Side-chain swaps in a nanobody against bacterial dihydrofolate reductase

The target is a bacterial dihydrofolate reductase: MKAIVCADINWGIGKGTGMLFHIPADLKFFKEKTMGSTVIMGRTTFLSLPGQKALPGRKNIVLTRDENWSVENVTVCHGIDGLADIIENGENVFLMGGEAVYNELIDSCDEAYVTRVNADGKAEKFFPDLDRRAGWKLVERSAAQESNGYVFTFDRYVKK

The starting nanobody is: QVQLQESGGGLVQAGGSLRLSCAASGNIDGIFLMGWYRQAPGKEREFVAGITIVDDTFYADSVKGRFTISRDNAKNTVYLQMNSLKPEDTAVYYCAVHESSSYGSASGLLYWGQGTQVTVSS

Backbone model:
């Protein structure tokens, strides 16, 4: 399983109910990486999607403890045990947040695509600091890019 | 500020087609999503369709397969092609834009057009 995330210099990912940054190049990267794949998200992240509808062209999996929650065209999982079968039998499974889902499942990832924004977004929600997490190593960093006034790199981490 | 100009509404017989347009102008650099909502008499406004700046499209279940949303990047204009229209599609259709950031619509302003009437006769 792979994580995909946009994080600031402090590993910040959000403030209140929102993302920190509007970065069109990162939105394009996310679509290119995840299209045709399976995406796993928390219920709150799903409910923030346009029209509360599944991301098109991707198999959507929502992790929630609410046994009575269901949505058309969405696979609902109520625990980690249900995810093990999906991860083992599926190719290119991406974990897309939010904070609680990242924290619960980061150790089940073997790879992370991290868009690192060279700014302090004053975040209230965070991704695990992979520079300090045992077993994780930065293996790729793109040239610095700029989009919508933000400077960032596309980083890839692997778990050893 | 974002300004929205809608066009293309009207009267059509059931089974017919209409094409709605919405042009956005003003401070448009932050637009993430453009789309359409509708409101029938005595009902709440409901989502119809949306398209993101990366061309992901979203549809209400009631219109999926009959309606197609598209955009012209050069003109900041979205189109709603409405085929196989039913009397139940009769409503005022509102163009809407979100300035907010990404998937996970956390914040940001929601701007509305003034609406265009679509009437589908049986």
């Amino acid at each position: 399983m792979k994580a995909i995330v946009c994080a600031d210099i402090n590993w910040g990912i959000g403030k209140g109910t929102g993302m920190l940054f509007h970065i069109p190049a990162d939105l394009k990267f996310f679509k290119e990486k995840t299209m045709g794949s399976t995406v796993i998200m928390g219920r709150t992240t799903f409910l923030s999607l346009p029209g509360q509808k599944a991301l098109p062209g991707r198999k959507n999996i929502v992790l929630t403890r609410d046994e009575n929650w269901s949505v058309e065209n969405v696979t609902v999982c109520h625990g980690i045990d249900g995810l093990a079968d999906i991860i083992e039998n599926g190719e290119n499974v991406f974990l897309m947040g939010g904070e609680a889902v990242y924290n619960e499942l980061i150790d089940s990832c073997d790879e992370a695509y991290v868009t690192r924004v060279n700014a302090d977004g004053k975040a209230e929600k965070f991704f695990p600091d992979l520079d300090r997490r045992a077993g994780w190593k930065l293996v790729e960093r793109s040239a610095a890019q700029e989009s919508n006034g933000y400077v960032f790199t596309f980083d890839r981490y692997v778990k050893k | 500020q974002v300004q929205l100009q809608e066009s293309g509404g009207g009267l059509v017989q059931a089974g017919g087609s209409l094409r709605l347009s919405c042009a956005a102008s003003g401070n448009i650099d932050g637009i993430f999503l453009m789309g359409w909502y509708r409101q029938a008499p005595g009902k709440e406004r409901e989502f119809v369709a949306g398209i993101t700046i990366v061309d992901d499209t979203f549809y209400a279940d009631s219109v999926k397969g009959r309606f197609t949303i598209s955009r012209d990047n050069a003109k900041n204009t979205v189109y709603l092609q409405m085929n196989s229209l039913k009397p139940e599609d009769t409503a005022v259709y509102y163009c809407a834009v979100h300035e907010s950031s990404s998937y996970g619509s956390a914040s940001g302003l929601l701007y509305w057009g003034q609406g265009t009437q679509v009437t589908v006769s049986s």

The site centres on the target's hydrophobic F30, L49 and L55, which the binder reaches with Y103 of CDR3. CDR1 and CDR2 cover the target's L27 and P50, and binder D56 forms salt bridges with target K31 and R58. All structures and outcomes here are computer predictions, with nothing measured in a lab. Each mutant carries swaps in the binder and is compared with the parent, the best design so far.

The first mutant pairs I53Q in CDR2 with A106K in CDR3. I53 rests on the target's P24 and L27, while A106 grazes its T17. The modelled interface deteriorates sharply, leaving no reliable pose. A polar amide may suit that hydrophobic patch poorly, or lysine may not fit.

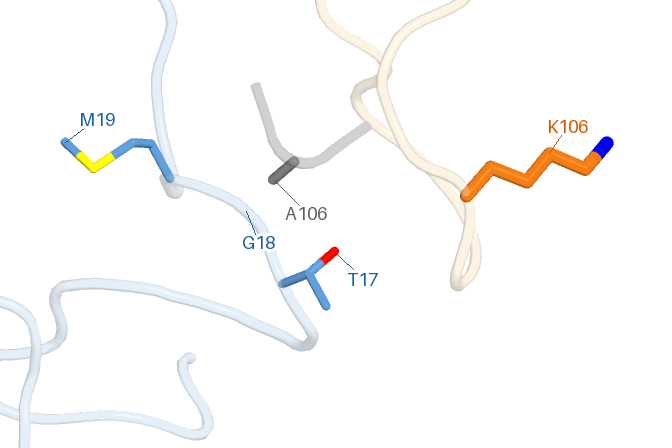
A106K is overlaid on the parent's pose, with the old side chain gray, the new one orange and target T17, G18 and M19 blue. Here and below, any dashes link polar atoms that lie close in one sampled model; the discussion ignores those that don't recur across predictions.

H98L replaces a CDR3 histidine that has no consistent contact with the target. The swap is expected to hurt badly. The binder cannot be placed with confidence, which suggests an indirect effect, perhaps on loop shape.

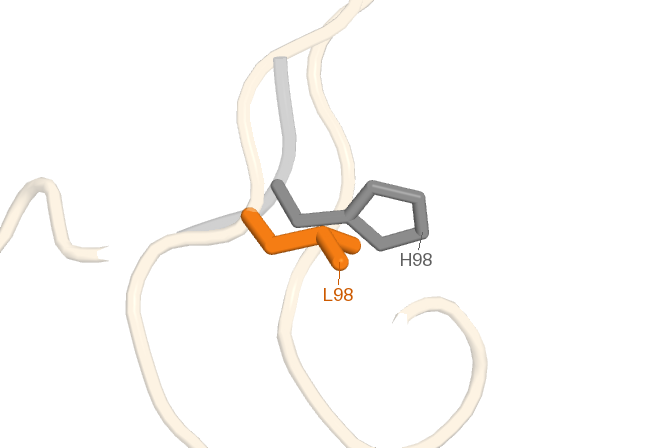
H98L is shown with no target residue near enough to draw.

V54Y comes with S102L. In CDR2, V54 lies against target L27, K28 and K31, with a backbone hydrogen bond to K31; in CDR3, S102 brushes target M19 and L27. The modelled interface deteriorates severely and no dependable pose emerges. Either larger side chain could crowd the area around target L27.

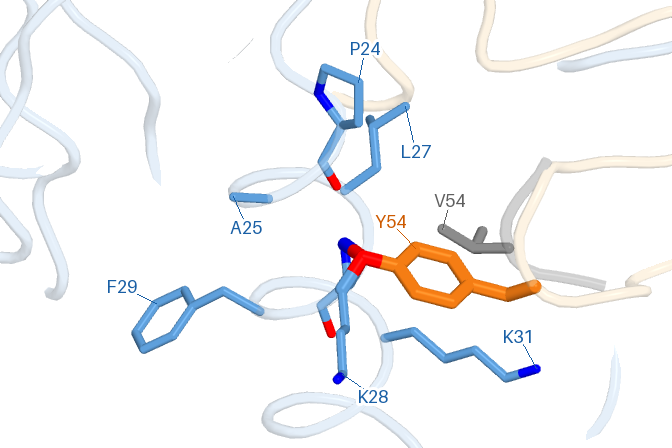
V54Y is shown with target P24, L27, K28 and K31.

G104N adds a side chain to a CDR3 glycine that makes a backbone hydrogen bond to target S48. The prediction is essentially unchanged, and the parent stays. Asparagine leans on target S48 and bonds to the backbone of target T17, apparently an even trade.

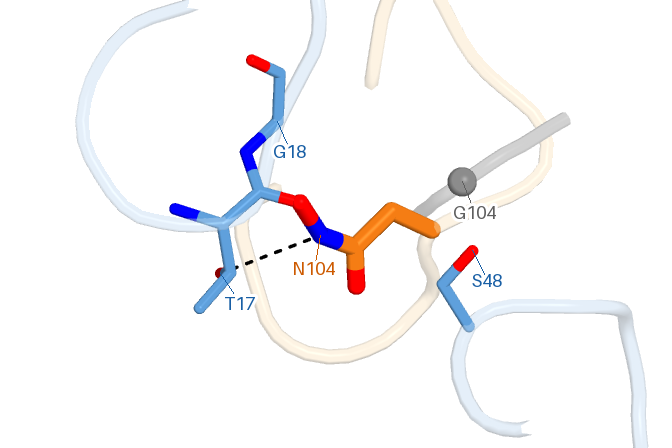
G104N is shown beside target T17, G18 and S48.

G30S in CDR1 is combined with S102G. G30 only skims target H22, as S102 does target M19 and L27. The modelled interface improves, and this mutant becomes the parent. Both new residues remain marginal contacts, but binder S101 now meets target F21 and binder Y103 reaches target P50. Glycine may let CDR3 settle better, though neither swap is tested alone.

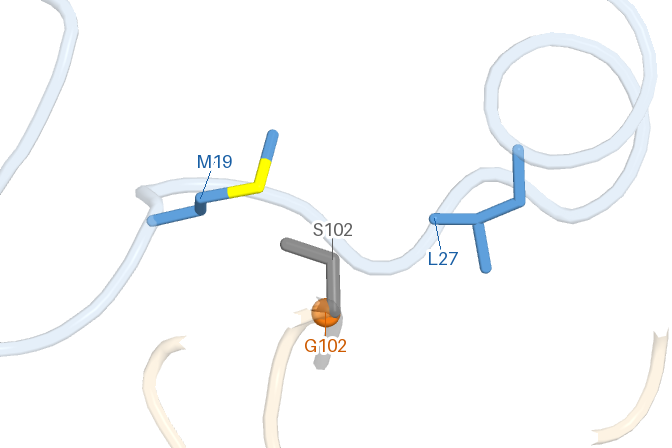
S102G is shown near target M19 and L27.

H98L is tried on this new parent, where the histidine still lacks a stable target contact. It is again expected to hurt greatly. Leucine finds no lasting partner either, and binder I31 gains a backbone hydrogen bond to target H22, so the contacts do not explain the loss.

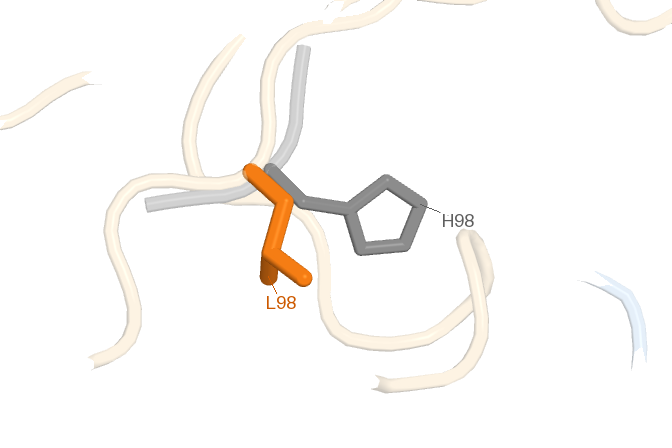
H98L appears without any target residue in drawing range.

Y103F removes the hydroxyl from a ring lying among target F30, L49, P50 and L55; the tyrosine also has a backbone hydrogen bond to target S48. The modelled interface deteriorates. Phenylalanine loses the P50 and S48 contacts, and binder S101 lets go of target M19. The hydroxyl may help position the loop.

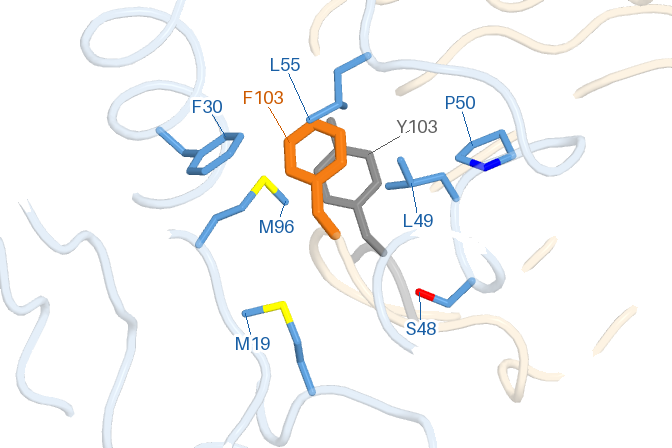
Y103F is shown among target F30, S48, L49, P50 and L55.

V54W and G102L enlarge the valine that sits against target L27, K28 and K31 and the glycine near target M19 and L27. The pair is expected to hurt heavily, and no credible pose results. Crowding is plausible, although an aromatic at 54 is again inseparable from leucine at 102.

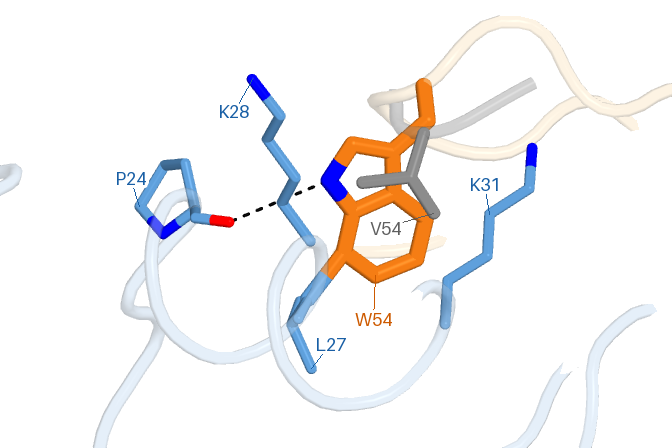
V54W is shown with target P24, L27, K28 and K31.

L33A in CDR1 is paired with H98L. L33 touches target P50, while H98 has no regular partner on the target. The modelled interface improves, and both swaps are carried forward. A33, L98 and the binder's F32 all contact target P50, and binder S105 gains a backbone hydrogen bond to target S48, although binder Y103 leaves P50. Since H98L alone does so poorly on the same parent, shortening residue 33 probably makes room for L98 to reach the proline.

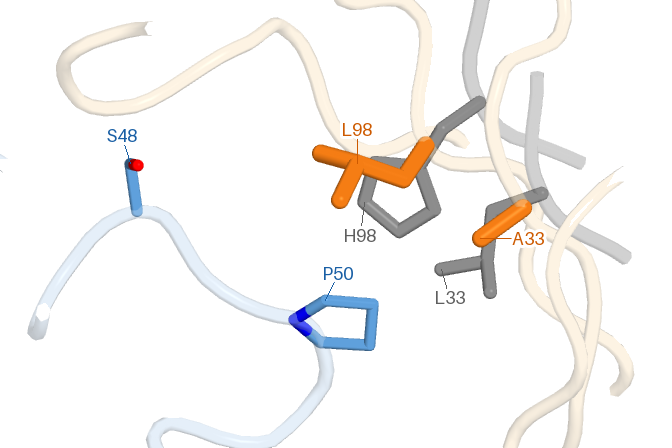
L33A and H98L are shown beside target S48 and P50.

L98W and G102K change the leucine on target P50 and the glycine that lightly touches target M19 and L27. The modelled interface holds level, and the parent is kept. Tryptophan retains P50 and lysine just reaches M19, while backbone hydrogen bonds to target H22 and S48 are lost. Both positions seem able to accommodate bulk here.

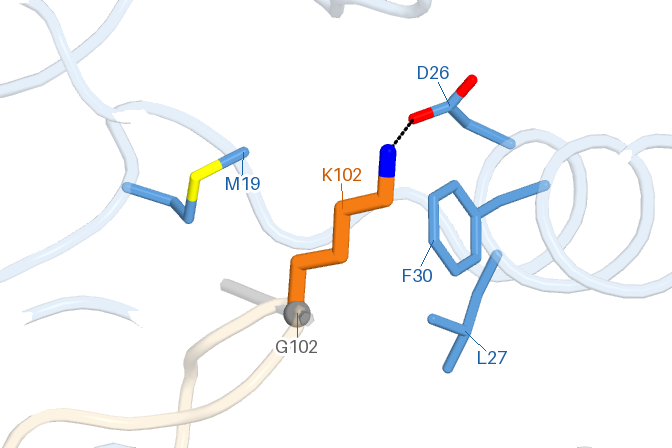
G102K is shown with target M19, D26, L27 and F30.

S30E and S100H alter two neighbours of target H22: S30 grazes it, and S100 in CDR3 makes a backbone hydrogen bond to it. The pair is expected to make little difference and is not retained. Glutamate stays peripheral and histidine makes no persistent contact, suggesting that the lost bond is dispensable.

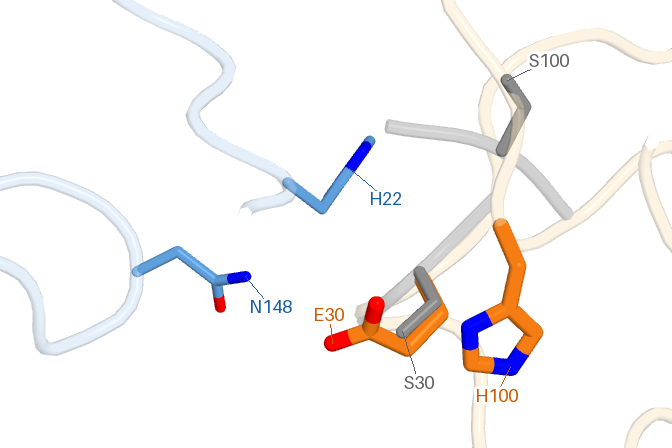
S100H and S30E are shown near target H22 and N148.

L98F puts an aromatic ring in place of the leucine against target P50. The prediction hardly moves, so leucine stays. Phenylalanine covers the same proline, which appears to accept various hydrophobic partners.

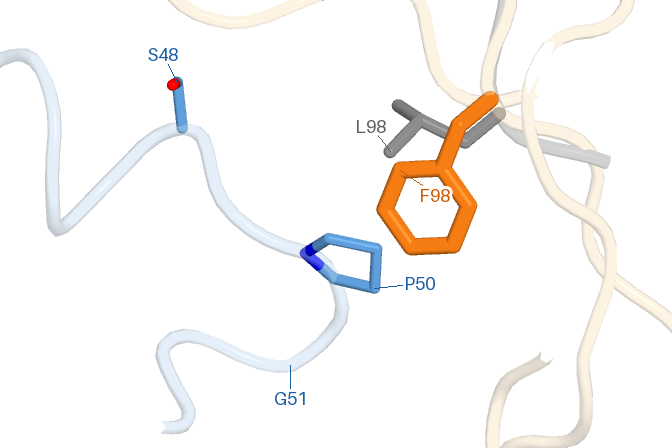
L98F is shown alongside target S48, P50 and G51.

G104Y replaces a glycine that, in this parent, only brushes target M19, T45 and M96. The modelled interface improves, and the swap is adopted. Tyrosine nestles against target V5, C6, F30 and M96 and hydrogen bonds to target D26. Binder A106 and S107 gain backbone bonds to target S48, though binder D56 loses its salt bridge to target K31. The ring probably fills a hydrophobic pocket and offers its hydroxyl to an acid that the shorter asparagine does not reach.

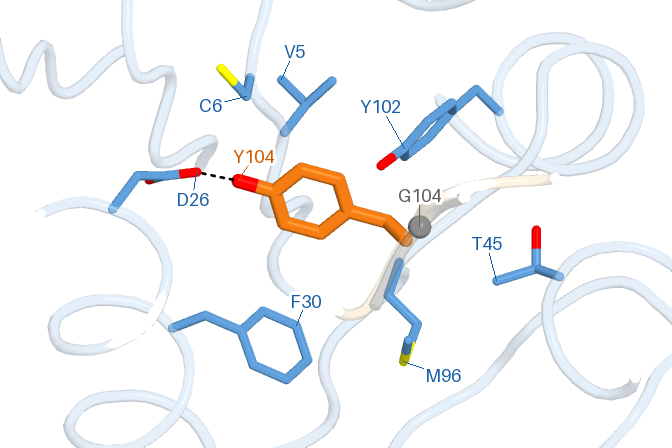
G104Y is shown among target V5, C6, D26, F30 and M96.

Y103F is now combined with A106L. Y103 contacts target L27, F30 and L55, and A106 has its backbone bond to target S48. Together they are expected to hurt severely. Phenylalanine trades target L55 for L49 and M96, leucine makes only glancing contacts, and binder residues 106 and 107 both lose their bonds to S48. The loop may be displaced, but the blame cannot be divided between the swaps.

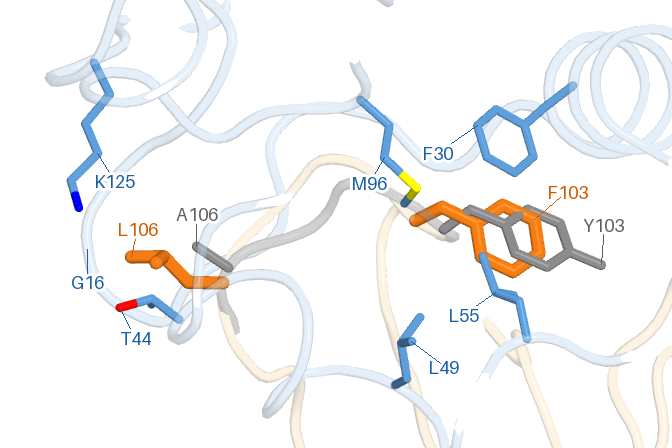
Y103F and A106L are shown with target F30, T44, L49, L55 and M96.

F32Y in CDR1 accompanies S101K in CDR3. F32 spans target L27 and P50, while S101 hydrogen bonds to the backbone of target L20 and F21. The modelled interface deteriorates. Tyrosine keeps both ring contacts, but lysine loses the serine's bonds, making it the likelier, though unproven, cause.

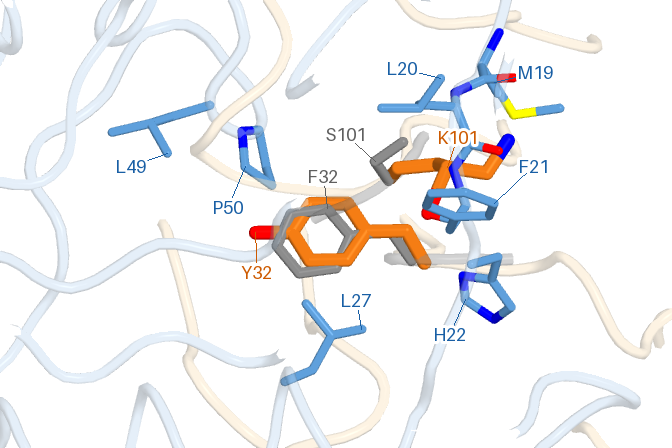
S101K and F32Y are shown with target L20, F21, L27 and P50.

A33L and L98R change two residues resting on target P50. The modelled interface deteriorates greatly. L33 still touches the proline, but arginine has no stable target contact and binder F32 loses P50. Renewed crowding at 33 and a charge beside a nonpolar patch could both contribute.

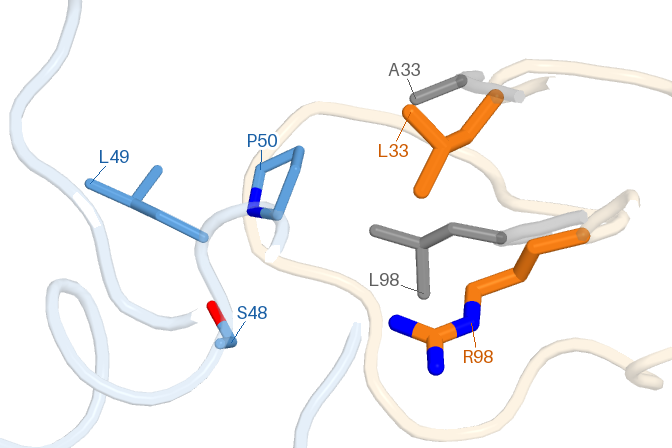
L98R and A33L are shown near target S48, L49 and P50.

The best design overall carries G30S, L33A, H98L, S102G and G104Y, and its confidently modelled interface is greatly improved over the start: QVQLQESGGGLVQAGGSLRLSCAASGNIDSIFAMGWYRQAPGKEREFVAGITIVDDTFYADSVKGRFTISRDNAKNTVYLQMNSLKPEDTAVYYCAVLESSGYYSASGLLYWGQGTQVTVSS

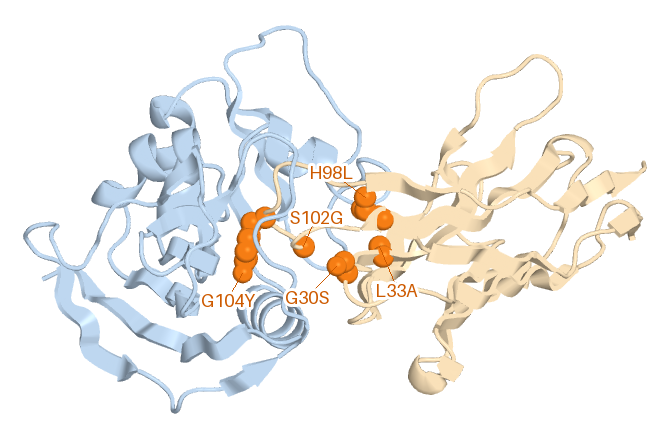
The final complex is shown with the target pale blue, the binder pale orange and the side chains that differ from the start as orange spheres.

The predictions favor a binder with tyrosines at 103 and 104, the first against target L27, F30 and L55, the second reaching target V5, C6 and D26. Around them they favor small residues: serine at 101 to bond to the target's backbone, and alanine at 106 beside target S48. Target P50 is best covered by alanine at binder position 33 together with a hydrophobic residue at 98, whether leucine or an aromatic. The favored CDR2 keeps compact hydrophobic I53 and V54 on target L27, along with the unvaried D56 and F58 against target R58 and L55, respectively. Binder positions 30, 100 and 102 appear more forgiving.

The predictions disfavor phenylalanine at 103 and leucines at both 33 and 98. On the evidence of paired swaps only, they also argue against glutamine at 53, a large aromatic at 54 with leucine at 102, arginine at 98, lysine at 101 and long side chains at 106.